# Reshaping a nanobody against ribosome-binding factor A

The surface this nanobody covers on bacterial ribosome-binding factor A runs from the protein's amino-terminal tip, across a sheet of strands, to a helix and tail at the far end. Every structure and binding outcome here comes from computation rather than measurement.

Target: MPSRRLFRVSESIRSVLARLVTRERTLEGKLITITGVEVSPDLRHAQVYVTHLDGSSPDADIIHTLNMLKEEWQGELNKTLHIKYTPRLHFHVDEAQRRGDRILQIMTEIEPPPSP

Starting nanobody: QVQLVESGGGSVQAGGSLRLSCAASGNDFTITTMGWFRQGPGKEREGVASIRVFFGGRYYTDSVKGRFTISQDNAKNTIYLQMNSLKPEDTAMYFCAGRVWRYGGDDDPDKLIYWGRGTQVTVSS

The two are predicted to dock like this:
Amino acid sequence: MPSRRLFRVSESIRSVLARLVTRERTLEGKLITITGVEVSPDLRHAQVYVTHLDGSSPDADIIHTLNMLKEEWQGELNKTLHIKYTPRLHFHVDEAQRRGDRILQIMTEIEPPPSP
Amino acid sequence: QVQLVESGGGSVQAGGSLRLSCAASGNDFTITTMGWFRQGPGKEREGVASIRVFFGGRYYTDSVKGRFTISQDNAKNTIYLQMNSLKPEDTAMYFCAGRVWRYGGDDDPDKLIYWGRGTQVTVSS
Repeated sequence: MPSRRLFRVSESIRSVLARLVTRERTLEGKLITITGVEVSPDLRHAQVYVTHLDGSSPDADIIHTLNMLKEEWQGELNKTLHIKYTPRLHFHVDEAQRRGDRILQIMTEIEPPPSP
Repeated sequence: QVQLVESGGGSVQAGGSLRLSCAASGNDFTITTMGWFRQGPGKEREGVASIRVFFGGRYYTDSVKGRFTISQDNAKNTIYLQMNSLKPEDTAMYFCAGRVWRYGGDDDPDKLIYWGRGTQVTVSS
């Protein structure tokens, strides 16, 4: 389980990114929400999960747009959080937040054990 | 390495309750997702419930919604599956699985999936 420090850092990152999403002109009309952030134990990496309610844009286009913003947003995190080094951001569309069979979507990320 | 150990399985009458536990142990990792899977006699393995431990997103397969509850206790490195109103169709081997990040990887995150050995749940009519 994550430590208290990892929980606090993850929520701080989510909060900053949520504000950056609302101010970003290239994301207007996409209805992007930061649903959650996971951080590595060494604080060097952050997995950022997003949803988009627009429904018309492919996930790949959303991820491409976010990757174009990555370095700018990493700079804003460093500036805002006063952290010694900035975690590298990795963006994912959170399919579990979509309507429908969400448990199956999550489980495509978890492989079963090998059969005996 | 990461170890996942399930407990709390057993036999119960239909309508009864059981609580499964899955304890995680090991060093230099953090868990991102944990879940419960089950495999009944003559059936394929199916997902039951999962939780994203950093932000608490909980998900359930349709057949258990309203009857099963997944929860976490971060102080004990443990997740639980509370199973109420059990049916014979819930009879299965239940497996815990976890997605982890390990400390000490390169620039990219290191994502691994670990499985427990399973615990048997048997619901008699």

Numbering is sequential along each chain rather than by an antibody scheme. Changes are always in the nanobody, and each mutant is made from and compared with the running best, initially the starting design.

## Phe29Asp

What happens when a CDR1 phenylalanine becomes aspartate? Predicted binding is stronger, and this mutant becomes the running best. Phe29 has no lasting contact, whereas Asp29 hydrogen-bonds to the backbone of the target's Ser3 and rests against Ser3 and Leu6. A short polar side chain may suit this exposed backbone better than a ring.

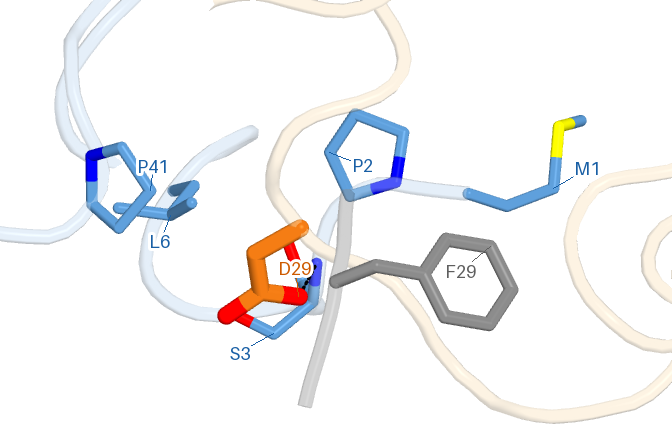
Phe29Asp near the target's Met1, Ser3 and Leu6, with the old side chain overlaid in gray, the new one in orange and target residues in blue. These views use one predicted model apiece and draw its polar contacts as dashes; the description keeps to bonds found in a majority of the models.

## Thr32Ser, Met34Val, Phe54Met and Asp106Tyr

How do changes across all three CDRs add up? Together they are expected to hurt. Ser32 only grazes the target's Glu38, where threonine packed, and Val34 loses the target's Met1. Met54 keeps phenylalanine's partners. Tyr106 trades a salt bridge with the target's Arg88 for contacts with His45 and Gln47. Any of these could contribute.

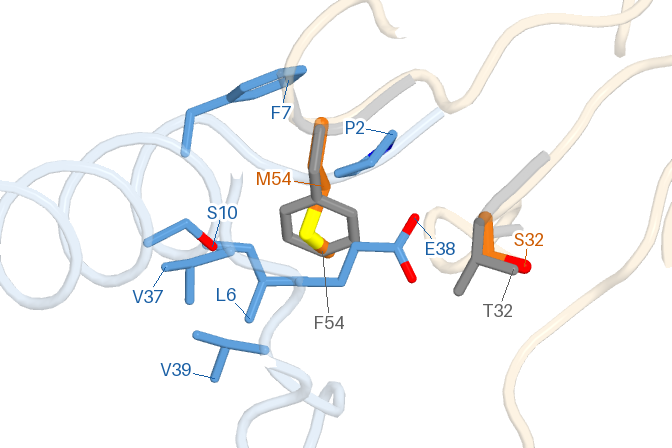
Phe54Met and Thr32Ser beside the target's Pro2, Leu6 and Glu38.

## Asp29Glu, Ile31Trp, Trp101Pro and Tyr103Leu

What about reworking CDR1 and CDR3 together? The combination is computed to be unfavorable. Trp101 lies across the target's Glu38, Val39, Ser40, His45 and Gln47, and proline holds none of them. Glu29 lacks the bond to the target's Ser3, while positions 31 and 103 remain marginal. Losing the broad tryptophan ring is a plausible cause, though it is not tested alone.

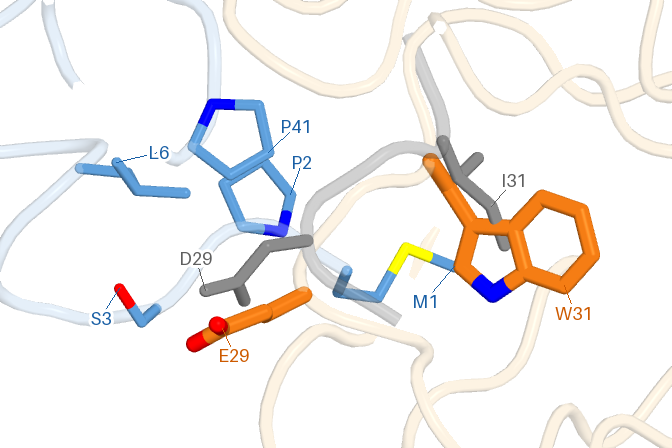
Asp29Glu and Ile31Trp near the target's Met1, Pro2 and Ser3.

## Arg99Glu

Does reversing a CDR3 charge matter? Predicted binding is about the same, and the running best stands. Arginine brushes the target's Met107 and glutamate brushes Ile106, so neither has a charged partner. The nanobody's Asp29 also loses its bond to the target's Ser3, suggesting that this bond alone does not explain Asp29's benefit.

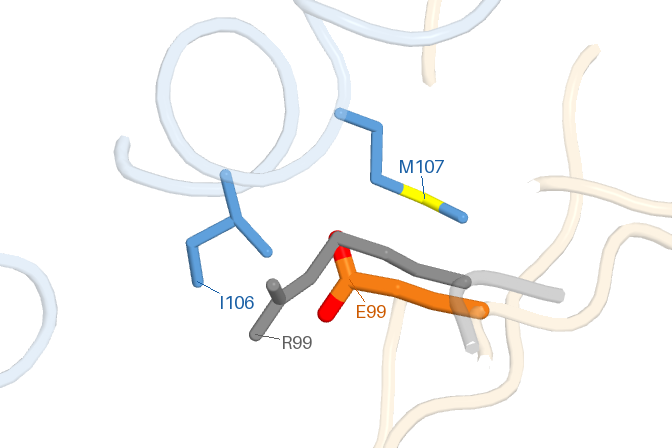
Arg99Glu near the target's Ile106 and Met107.

## Phe54Met

What does methionine do by itself at this CDR2 position? It is predicted to impair binding. Phe54 nestles among the target's Pro2, Leu6, Ser10, Glu38 and Val39, and methionine lets go of Ser10 and Val39. A flexible chain probably fills this space less well than a flat ring.

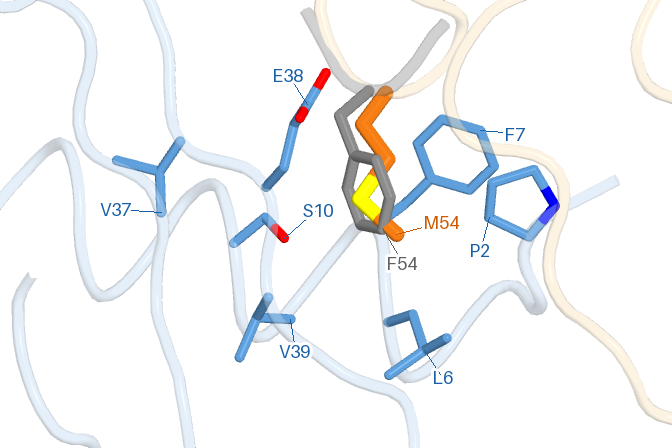
Phe54Met among the target's Pro2, Leu6, Ser10, Glu38 and Val39.

## Asp29Asn, Arg52Met, Tyr59Trp and Tyr103Phe

What follows from making these side chains less polar? Predicted binding is much weaker. In CDR2, Met52 forfeits arginine's salt bridge with the target's Glu38 and hydrogen bond to Tyr49. Trp59 gives up a bond to the target's Asp94 but gains contacts with Gln97 and Gly100. Asn29 makes only glancing contact, and position 103 stays unengaged. The lost polar pairings may explain the drop.

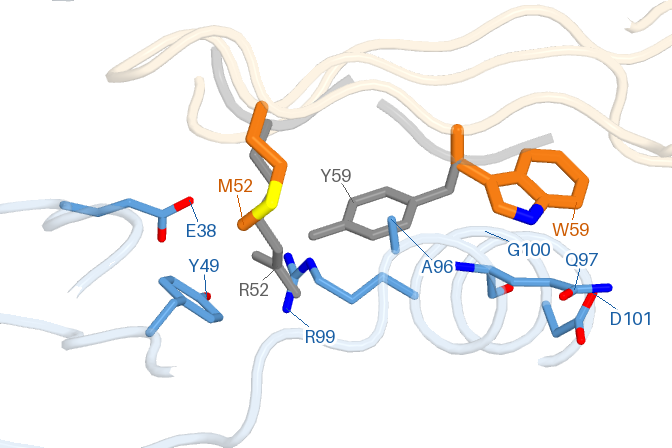
Tyr59Trp and Arg52Met near the target's Glu38, Tyr49, Gln97 and Gly100.

## Ile31Trp, Phe54His, Tyr59Lys and Tyr103Phe

How does the complex respond when rings are added, swapped and removed? The set is predicted to destabilize it greatly. No reliable binding arrangement emerges, so the new contacts cannot be read. The changes remove both Phe54's snug ring and Tyr59, which bonded to the target's Asp94, but blame cannot be assigned.

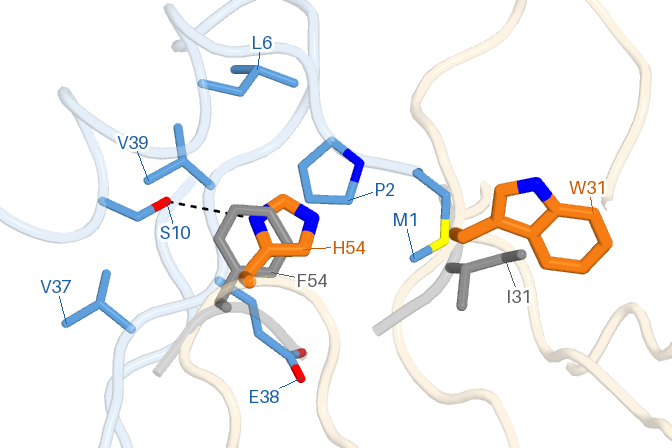
Phe54His and Ile31Trp with the target's Met1, Pro2, Leu6 and Glu38.

## Thr32Asp

What does an acid do at this CDR1 position? It is expected to hurt badly. Thr32 rests against the target's Glu38, and aspartate puts a second negative charge right beside it. Repulsion is the likely reason, since neutral side chains of similar size can sit there without it.

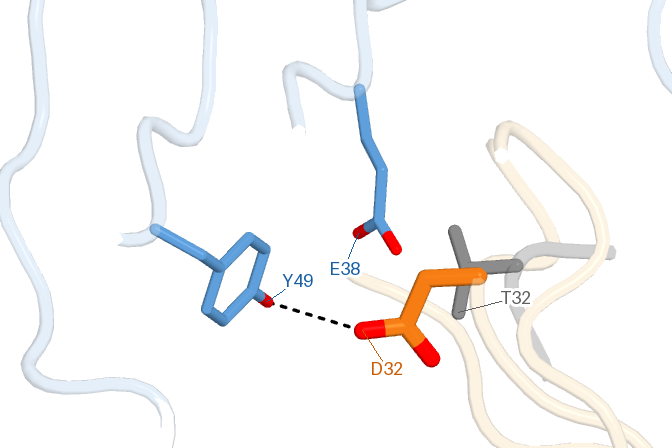
Thr32Asp beside the target's Glu38 and Tyr49.

## Tyr103Arg

Does a positive charge here in CDR3 make a difference? It is computed to be roughly neutral and is not kept. Neither tyrosine nor arginine holds a persistent contact in this pose, which probably explains the indifference.

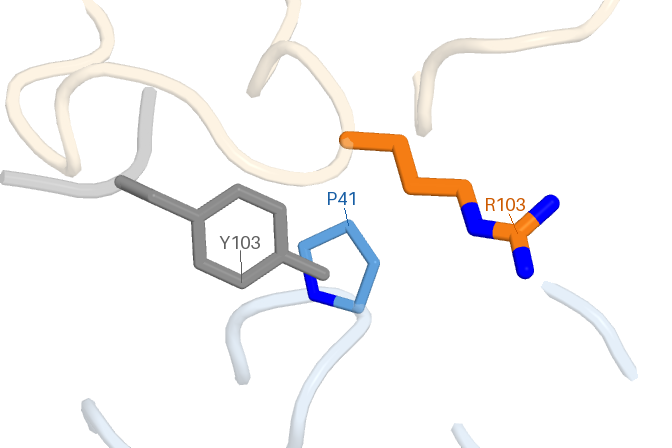
Tyr103Arg, with the old nanobody overlaid on the new pose, near the target's Pro41.

## Phe54Tyr

What is the effect of adding one hydroxyl to this ring? Predicted binding is weaker. Tyr54 gains a hydrogen bond to the backbone of the target's Val39 but loses contact with Leu6. The site seems to value close nonpolar packing above an extra polar link.

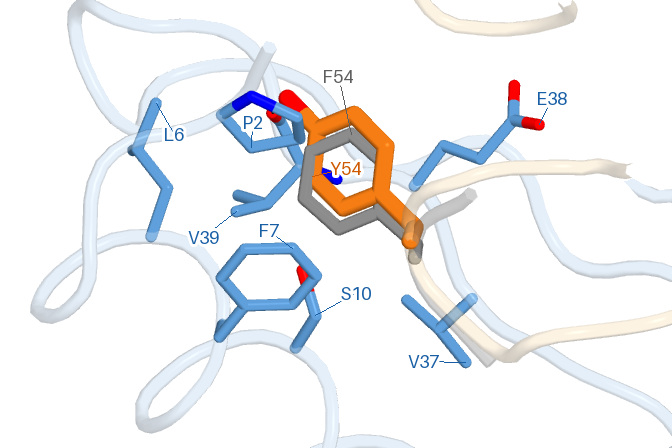
Phe54Tyr among the target's Leu6, Ser10, Glu38 and Val39.

## Thr32Ser, Gly57Asp, Asp107Gly and Asp108Glu

What comes of combining a serine with rearranged acids in CDR2 and CDR3? The set is predicted to improve binding, and this mutant becomes the running best. The nanobody shifts, and Ser32 hydrogen-bonds to the target's Glu38, which threonine merely leaned on. Glu108, longer than the unengaged aspartate, forms a salt bridge with the target's Arg88. Asp57 and Gly107 make only faint contact.

Elsewhere, the nanobody's Arg52 pairs with the target's Asp94, while Asp29 releases the target's Ser3. The new polar pairings may drive the gain, but no single change can claim it.

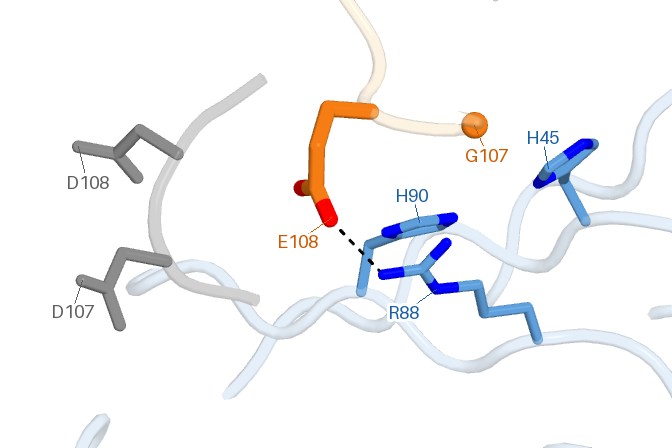
Asp107Gly and Asp108Glu, with the old nanobody overlaid on the new pose, near the target's His45, Arg88 and His90.

## Phe54Met in the shifted pose

How does methionine fare on this new background? It is computed to be unfavorable. Met54 picks up the target's Phe7 but abandons Leu6, Ser10 and Val39. Phenylalanine's shape appears to fit better in both poses.

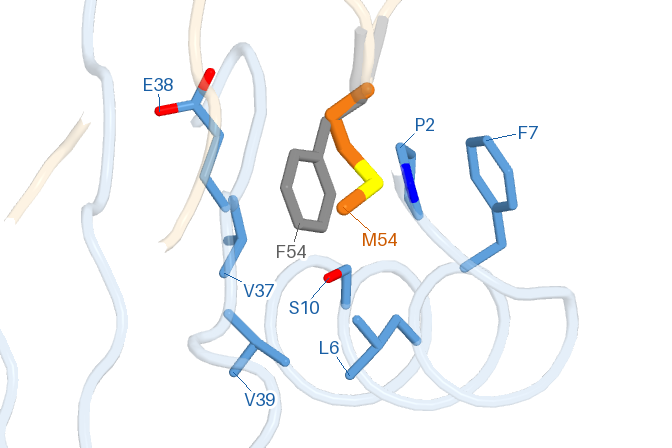
Phe54Met among the target's Pro2, Leu6, Phe7 and Glu38.

## Ala97His

What does a larger side chain do at the base of CDR3? It is expected to make little difference, so alanine stays. Alanine skims the target's Met107 and histidine skims Ile110, and neither seems close enough to matter.

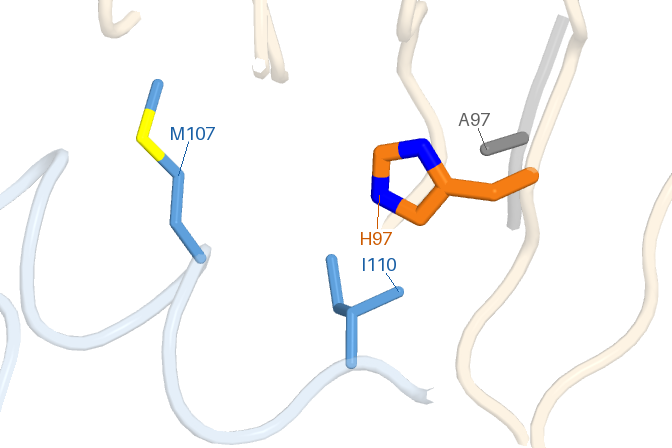
Ala97His near the target's Met107 and Ile110.

## Ser32Pro, Phe54Leu, Ala97Met and Gly98Leu

What results from placing nonpolar residues across the CDRs? Predicted binding is far weaker. The nanobody moves, and Pro32, lacking a hydroxyl, loses the bond to the target's Glu38. Leu54 exchanges phenylalanine's whole nest for the target's Phe7. Met97 settles against the target's Met107, while Leu98 finds no lasting partner. The losses at 32 and 54 may well outweigh that added packing.

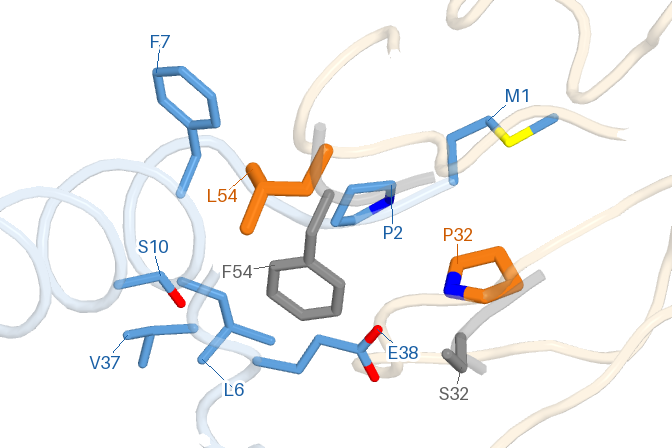
Phe54Leu and Ser32Pro near the target's Pro2, Phe7 and Glu38.

## Phe55Tyr

What does a hydroxyl do on the other CDR2 phenylalanine? It is predicted to destabilize the complex. Phe55 lies over the target's Gly36, Val37, Glu38 and Tyr49. Tyrosine bonds to the target's Glu11 and Val37 backbone but leaves Glu38 and Tyr49, and the nanobody's Trp101 loses its bond to Glu38. The hydroxyl may draw the ring from a better seat.

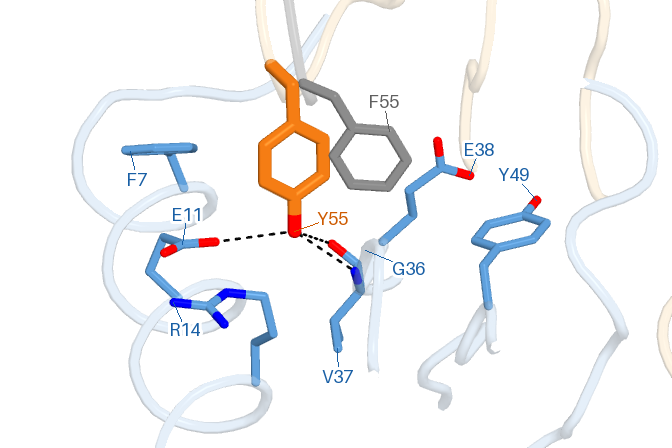
Phe55Tyr among the target's Glu11, Val37, Glu38 and Tyr49.

## What this target wants from a binder

The best design carries Phe29Asp, Thr32Ser, Gly57Asp, Asp107Gly and Asp108Glu. Its predicted binding is much stronger than the starting nanobody's, and its interface is modelled with confidence.

Final nanobody: QVQLVESGGGSVQAGGSLRLSCAASGNDDTISTMGWFRQGPGKEREGVASIRVFFGDRYYTDSVKGRFTISQDNAKNTIYLQMNSLKPEDTAMYFCAGRVWRYGGDGEPDKLIYWGRGTQVTVSS

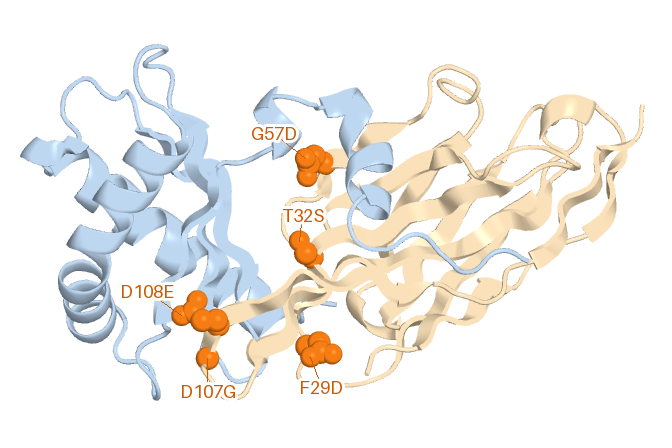
The whole final complex, with the target pale blue, the nanobody pale orange and the changed side chains as orange spheres.

The predictions favor phenylalanine at nanobody positions 54 and 55, one ring tucked between the target's Pro2, Leu6 and Val39 and the other lying on the sheet. Around the target's Glu38, they favor neutral hydrogen-bond donors, the nanobody's Ser32 and Trp101. Arg52 facing the target's Asp94 and Glu108 facing its Arg88 supply complementary charges, although positions 52, 101 and 108 are changed only in groups. Aspartate is preferred to phenylalanine at 29, while 97, 99 and 103 tolerate the single changes tried.

Above all, the predictions argue against an acid at 32, beside the target's Glu38. They also disfavor a flexible chain at 54, and trading the packing of either CDR2 phenylalanine for extra hydrogen bonds.